A tryptophan on a helix near the C-terminus of the target, the Bacillota ribosomal silencing factor RsfS, stands out in a site where hydrophobic side chains mix with polar loops. The binder is an antibody Fv. All structures and binding effects here are computed predictions, with no experiment behind them.

Target sequence: MIFIIPEEFAQKIKEWIDNKNGFDIEVINVTEMTSIANYFVIASGSSERQVKAIADNIEYEAKELEIFPKGIEGQREGRWILLDYYDVIIHIFHAEERGFYSLEKLWKDSEVSR

Starting Fv: VH: QVQLQESGPGLVKPSETLSLTCTVSGFSLGRNLWHWVRQAPGKGLEWLGVINNNGRTLYNTPFTSRLTISVDTSKNQFSLKLSSVTAADTAVYYCARGNLFGLDHWGQGTLVTVSS VL: EIVLTQSPDFQSVTPKEKVTITCRASQSLAYFLHWYQQKPDQSPKLLIKHVSELQSGIPSRFSGSGSGTDFTLTINSLEAEDAATYYCQQTASDTLTFGQGTKLEIK

Predicted starting complex, target first:
């Protein structure tokens, strides 16, 4: 049995996405926003094929750590794929569908007081 | 408990600038997103824009040339300026707090009438 | 811009009935769809976030469902106090938009 805390798992997922040339990768602590999860990991791919490949690799790498998803949605189309790992939820978007990016940047910026 | 209160003139002449301030109490401006939303009489809700505690903004496209949202963390306030107003800008203006999952606290709203 | 289209625009309902309101998006929202209630002369109130999560203090007769482009707000056994206008709203893009609203009145 491999124990990993949600933050560490989210950082590994970021690395796995980066290794498959995913881009605009954001790790967001959502613990105070929702009860659904602790972390959202959000990233983009440049094509439907790449979006699918990123998601498949996440599932493969997580399985190697004996970590299994609650569910996966959107695999067929490759425009938006959700991978639900209980405390970490992953969204892989085709770049043309990634509008969420600007709002999440404002949120991330707000975490650093100036 | 978090409270938001809009303040500013209720009457503005055409071609002038509408100016409102939202005062936040019971909570500091850190880590949240601060929105302005308006509602013309008898109409639906229209999002205007958002600012974070560091002054970064997003504006709804039709308003990008006329709208300025600003923040003053020392007074725990954020503000709206809408230039070159017309009768179409008559509305109830709301300030609101949000995150990535919607707007969870709203001010009571203030009616601004644009009239000669 | 993402257009949200609600149906119906208006519905007259009897207490205790089940009410269903739909919201259709012009493109996929990836579950970033939220519902608000606005009673006459009041500010909007967040009811449901992230499609189906009830905001704290909201009665369990309210529920949400859907994904992608089609979303539903359900009121199971309507109460008189539920007479209001309901709005869906998305945070899936950098321009936040609301649906046009659905007004519920009690018969």
């Amino acid at each position: 049995m491999i124990f990993i805390i949600p933050e560490e798992f989210a950082q590994k997922i970021k690395e796995w996405i980066d290794n498959k040339n995913g881009f605009d990768i954001e790790v967001i602590n959502v613990t105070e926003m929702t009860s659904i999860a602790n972390y959202f990991v959000i990233a983009s791919g440049s094509s439907e094929r790449q979006v699918k490949a990123i998601a498949d690799n996440i599932e493969y790498e997580a399985k190697e750590l004996e970590i299994f998803p609650k569910g996966i949605e959107g695999q067929r189309e490759g425009r938006w794929i959700l991978l639900d790992y209980y405390d970490v939820i992953i969204h892989i978007f085709h770049a043309e569908e990634r509008g969420f990016y600007s709002l999440e940047k404002l949120w991330k910026d707000s975490e650093v007081s100036r | 408990q978090v409270q938001l209160q809009e303040s500013g003139p209720g009457l503005v002449k055409p071609s002038e600038t509408l100016s409102l301030t939202c005062t936040v109490s019971g909570f500091s401006l850190g880590r949240n997103l601060w929105h302005w939303v308006r509602q013309a009489p008898g109409k639906g809700l229209e999002w205007l824009g958002v600012i974070n505690n560091n002054g970064r903004t997003l504006y709804n496209t039709p308003f990008t040339s006329r709208l300025t949202i600003s923040v003053d963390t020392s007074k725990n306030q954020f503000s709206l300026k809408l230039s070159s107003v017309t009768a179409a800008d008559t509305a109830v203006y709301y300030c609101a707090r949000g995150n990535l999952f919607g707007l969870d606290h709203w001010g009571q709203g203030t009616l601004v009438t644009v009239s000669s | 811009e993402i257009v949200l289209t609600q149906s119906p625009d208006f519905q007259s309902v009897t207490p205790k009935e089940k009410v269903t309101i739909t919201c259709r998006a012009s493109q996929s929202l990836a579950y970033f769809l939220h519902w608000y209630q606005q009673k006459p002369d009041q500010s909007p109130k967040l009811l449901i976030k992230h499609v189906s999560e009830l905001q704290s203090g909201i009665p369990s007769r309210f529920s949400g469902s859907g994904s992608g482009t089609d979303f539903t707000l359900t009121i199971n056994s309507l109460e008189a106090e539920d007479a209001a206008t309901y709005y869906c709203q998305q945070t899936a893009s950098d321009t936040l938009t609301f649906g046009q609203g659905t007004k519920l009145e009690i018969k």

Numbering runs sequentially along each chain rather than by an antibody scheme. Binder residues carry the prefix VH or VL, and all others belong to the target. Each round mutates the template, the best design so far, and is judged against it.

What does VH L100S do in CDR-H3?

Result: It is predicted to weaken binding. Leucine rests against target I28, M33, F100, L103 and W107, whereas serine only grazes F100 and L103. A small polar group probably leaves this hydrophobic patch poorly covered.

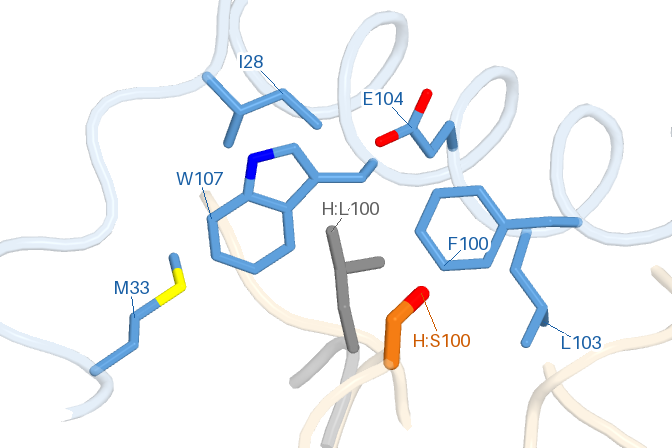
VH L100S, with the old side chain gray, the new one orange, and target I28, M33, F100, L103 and W107 blue. Throughout, dashed lines are the polar contacts of just the one model drawn; a bond that most other predictions lack is treated as absent in the text.

How does VH L58D fare in CDR-H2?

Result: Computed binding goes up, and the mutation enters the template. Leucine merely lies against target S102, while aspartate hydrogen-bonds to it. A polar partner seems to suit this serine better.

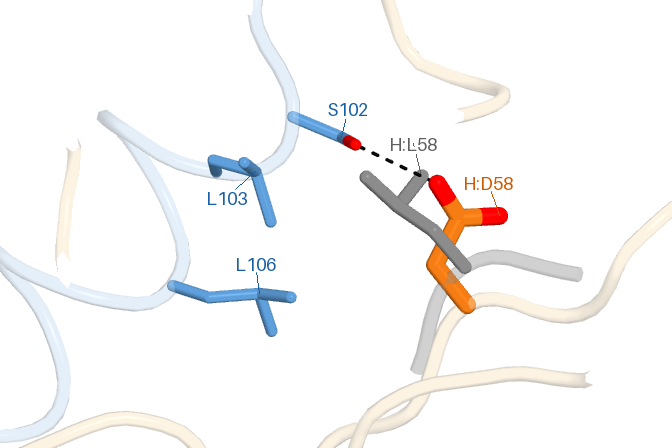
VH L58D beside target S102, L103 and L106.

What follows when VH G98A adds a methyl group to CDR-H3?

Result: It is predicted to impair binding severely. Glycine brushes target W107, alanine makes no stable contact, and polar links to E32, E73 and S102 vanish elsewhere. The loop may need glycine's small size or backbone freedom.

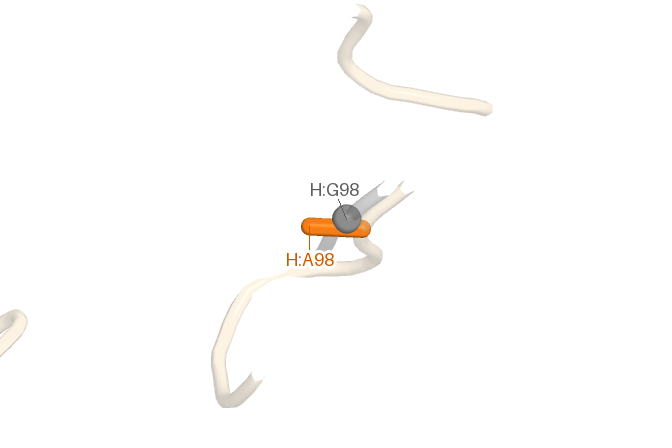
VH G98A, with no target residue near enough to draw.

What is the effect of VL D94Y in CDR-L3?

Result: Computed binding drops sharply. Aspartate hydrogen-bonds to the backbone of target F100, Y101 and S102 and to the S102 side chain. Tyrosine only leans on S102, and its bulk apparently cannot replace that network.

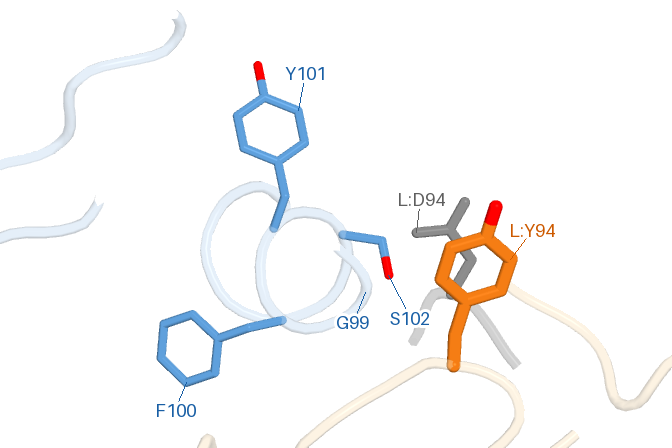
VL D94Y with target G99, F100, Y101 and S102.

How does VH N99F in CDR-H3 compare with the template?

Result: It outperforms the template in silico and replaces it. Asparagine touches target M33 and W107, and phenylalanine adds I28, L103 and E104. VH L100 gives up I28 and M33, but the ring probably fills this largely nonpolar patch better.

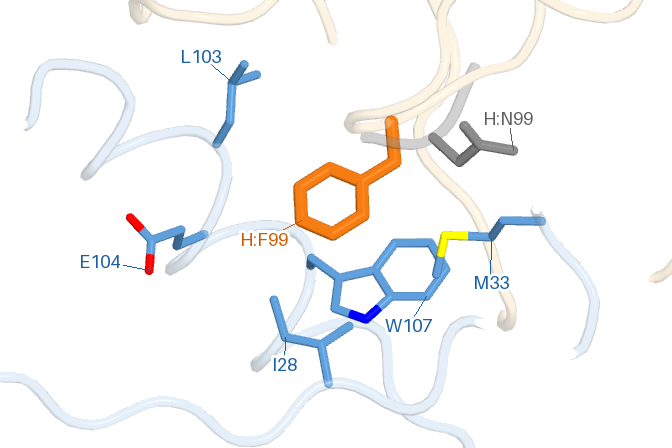
VH N99F among target I28, M33, L103, E104 and W107.

What happens when VH N52D puts a charge in CDR-H2?

Result: It is predicted to weaken binding greatly. Asparagine hydrogen-bonds to target D109 and the L106 backbone, while the variant cannot be placed reliably. Aspartate lacks the amide's donor group and probably repels D109.

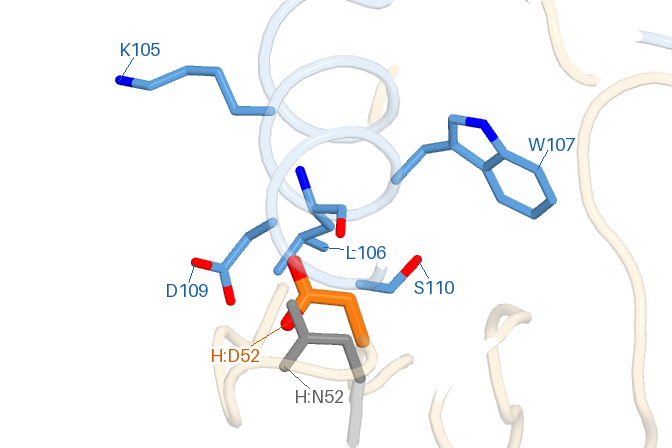
VH N52D, overlaid on the template's pose, near target L106, D109 and S110.

What comes of VL A30M in CDR-L1?

Result: It is predicted to improve binding and is carried forward. Alanine contacts target W80 and F93, whereas methionine contacts W80 and L82, and VL F32 now meets W80 too. The longer, flexible chain plausibly fits this hydrophobic strand surface more fully.

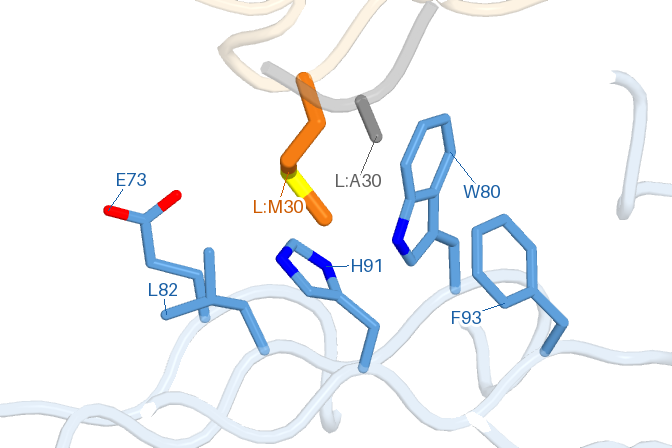
VL A30M facing target W80, L82 and F93.

How does serine perform in CDR-L3, as VL D94S?

Result: It underperforms in silico. Serine keeps hydrogen bonds to target G99 and S102 but loses those to the Y101 and L103 backbone. A helix begins here, so aspartate may cap its exposed amides, a role serine fills partly and tyrosine not at all.

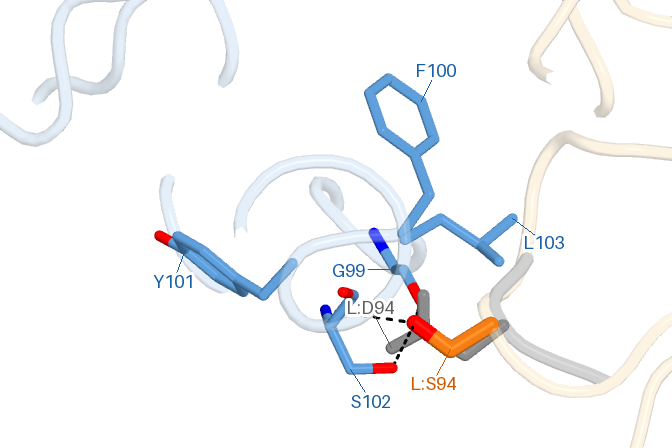
VL D94S alongside target G99 through L103.

What does a branched side chain do in VL M30I?

Result: Computed binding falls steeply. Isoleucine keeps target W80 and trades L82 for F93, while VL F32 loses W80 and H91. Branching close to the backbone may disturb the neighbouring packing.

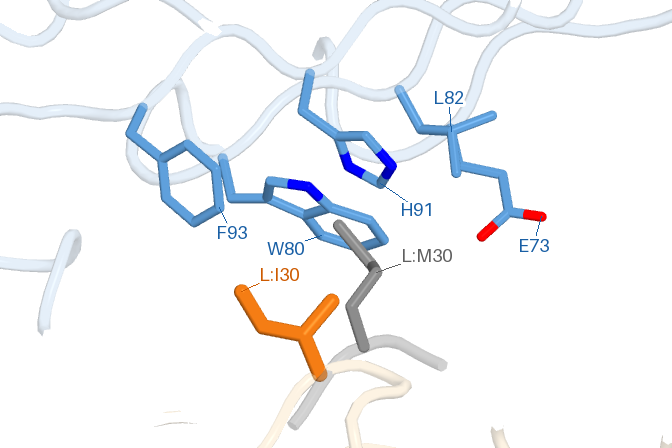
VL M30I with target W80, L82, H91 and F93.

What follows the charge reversal VL E53K in CDR-L2?

Result: It is predicted to impair binding strongly. Glutamate hydrogen-bonds to target T34 and S35, including the S35 backbone, while lysine only touches I36. This loop appears to favor a hydrogen-bond acceptor.

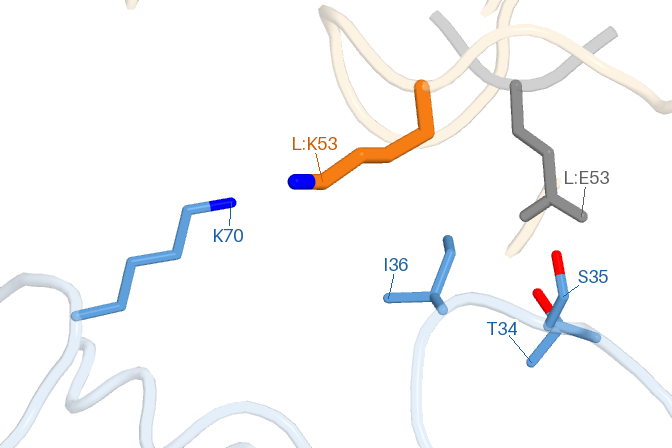
VL E53K near target T34, S35, I36 and K70.

How does VH F99A fare in CDR-H3?

Result: It underperforms by a wide margin in silico. Alanine retains target W107 but no longer reaches I28, M33, L103 or E104, which supports the idea that the ring's coverage matters.

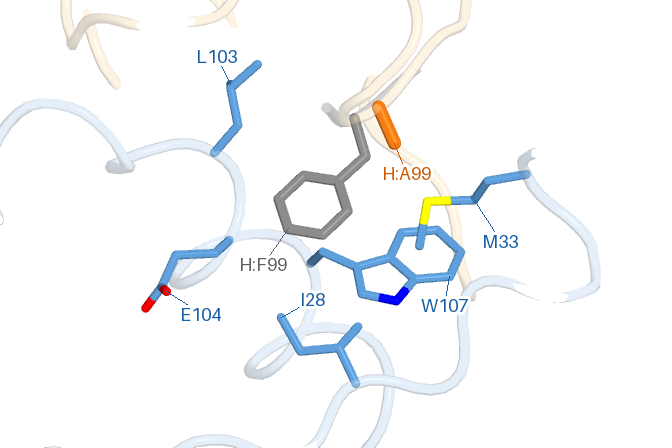
VH F99A with target I28, M33, L103, E104 and W107.

What does the isomer swap VH L33I do in CDR-H1?

Result: Computed binding goes far down. Leucine nestles against target L106 and W107, and with isoleucine no dependable binding arrangement emerges. Since size and hydrophobicity are similar, shape is the likely cause.

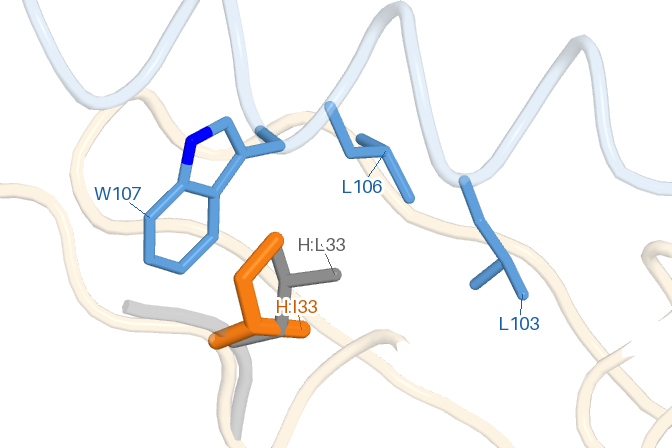
VH L33I, superposed on the template's pose, by target L103, L106 and W107.

What is the effect of VL M30W in CDR-L1?

Result: Predicted binding is essentially unchanged, and the template keeps methionine. Tryptophan contacts target W80, F93 and E97 in place of W80 and L82. Bulk is thus tolerated and the L82 contact seems replaceable, leaving branching as a plausible explanation for isoleucine.

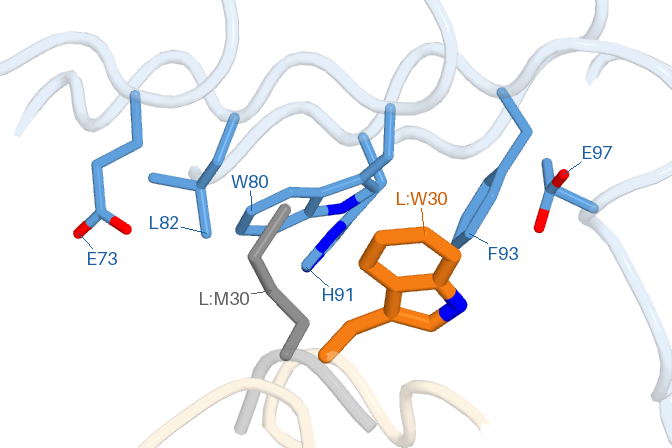
VL M30W beside target W80, L82, F93 and E97.

How does a nonpolar residue perform in CDR-H2, as VH N52V?

Result: It is predicted to weaken binding drastically, and no trustworthy complex is obtained. Valine cannot reproduce asparagine's hydrogen bonds to target D109 and the L106 backbone. Together with the aspartate variant, this suggests that a donor is needed.

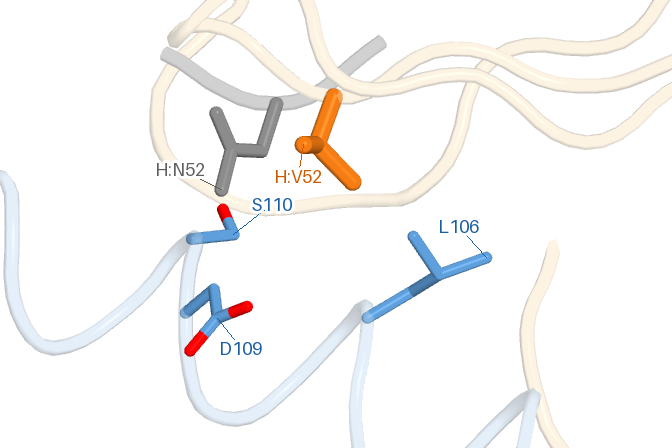
VH N52V near target L106, D109 and S110.

What comes of VH R31L in CDR-H1?

Result: It underperforms heavily in silico. Arginine only skims target W107, S110 and E111, and leucine skims M33 and W107, so direct contacts explain little. Hydrogen bonds lost elsewhere, to G99 and V112, or the removal of positive charge near an acidic surface may contribute.

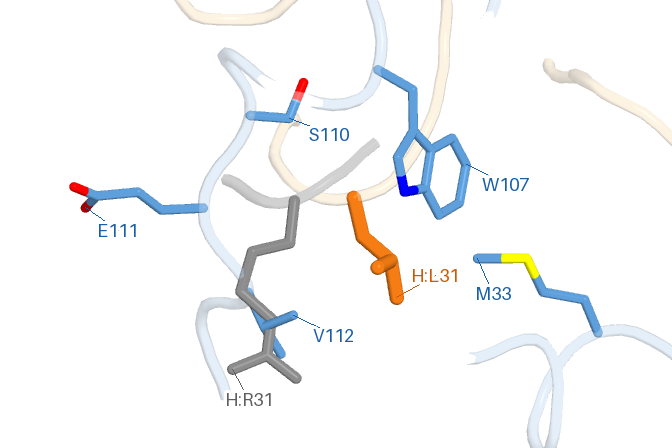
VH R31L with target M33, W107, S110 and E111.

What happens when VH F101Y adds a hydroxyl in CDR-H3?

Result: Computed binding declines markedly. Phenylalanine sits against target V30, M33, T34 and F40, of which tyrosine keeps only M33. VL H50 gains a hydrogen bond to T34, but the mostly nonpolar pocket seems unable to accommodate the hydroxyl.

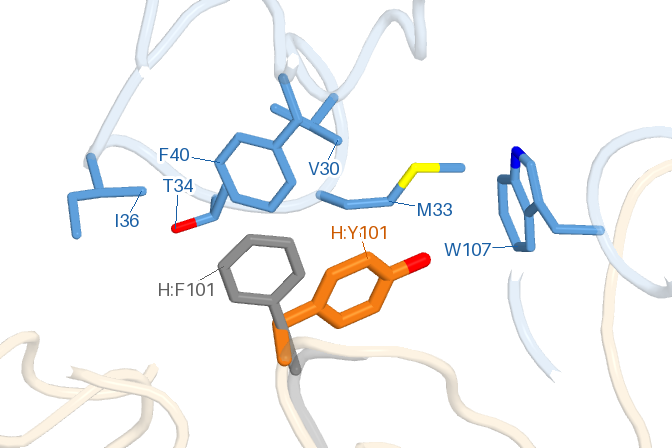
VH F101Y among target V30, M33, T34 and F40.

How does VL L96R in CDR-L3 compare with the template?

Result: It is predicted to impair binding greatly. Leucine touches target L103, whereas the arginine variant's placement is uncertain. A long, charged side chain is probably a poor match for that hydrophobic spot.

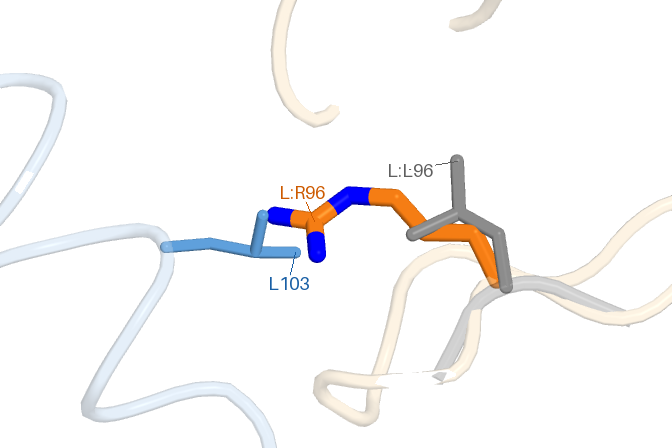
VL L96R, set onto the template's pose, next to target L103.

What does VH F99V do in CDR-H3?

Result: Computed binding goes down sharply. Like alanine, valine keeps only target W107 from the ring's contacts, and its neighbours VH L100 and VH F101 lose target F100 and V30, respectively. Hydrophobicity without reach appears insufficient.

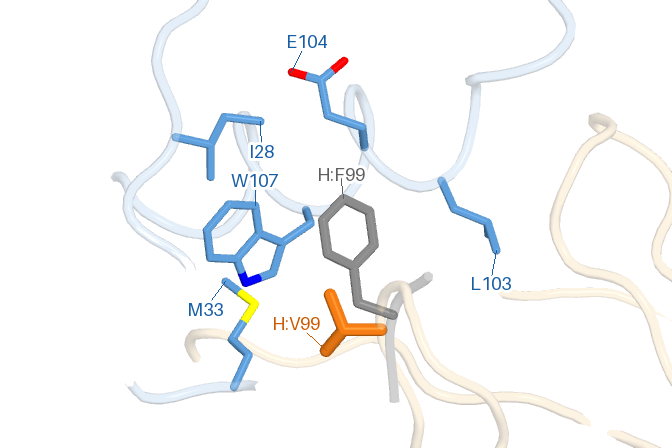
VH F99V facing target I28, M33, L103, E104 and W107.

The best design overall combines VH L58D/N99F with VL A30M. It far outperforms the starting Fv in silico, and its interface is predicted with confidence.

Final Fv: VH: QVQLQESGPGLVKPSETLSLTCTVSGFSLGRNLWHWVRQAPGKGLEWLGVINNNGRTDYNTPFTSRLTISVDTSKNQFSLKLSSVTAADTAVYYCARGFLFGLDHWGQGTLVTVSS VL: EIVLTQSPDFQSVTPKEKVTITCRASQSLMYFLHWYQQKPDQSPKLLIKHVSELQSGIPSRFSGSGSGTDFTLTINSLEAEDAATYYCQQTASDTLTFGQGTKLEIK

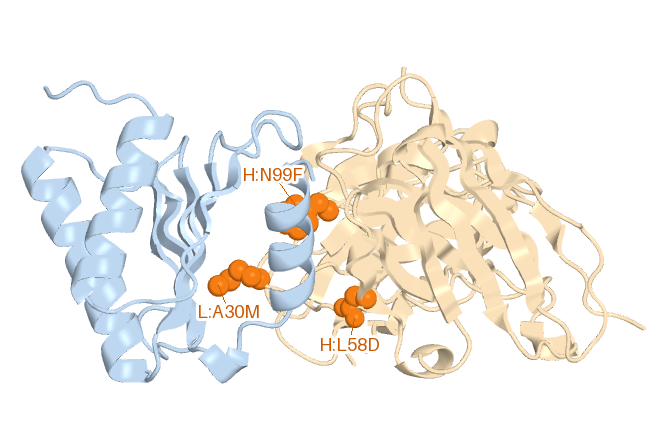
The whole final complex, with the target pale blue, the binder pale orange, and the side chains changed by VH L58D/N99F and VL A30M as orange spheres.

The predictions favor a closely fitted hydrophobic centre. Phenylalanine at VH 99 spans the target patch from I28 and M33 to L103 and W107, and phenylalanine at VH 101 fits beside V30 and F40. Leucines at VH 33, VH 100 and VL 96 complete the packing, with glycine preferred at VH 98. Against target W80, VL 30 does best with a sizeable side chain unbranched at the beta carbon, either methionine or tryptophan.

Around that centre, the predictions favor specific polar groups: asparagine at VH 52 for target L106 and D109, aspartate at VL 94 for the helix starting at Y101, and glutamate at VL 53 for T34 and S35. Aspartate at VH 58 and arginine at VH 31 are each preferred to leucine, although neither makes a firm contact in the final model. They argue against shrinking the central hydrophobic residues, adding a hydroxyl or charge among them, introducing beta branching at VH 33 or VL 30, and giving up side chains that hydrogen-bond to the target's backbone.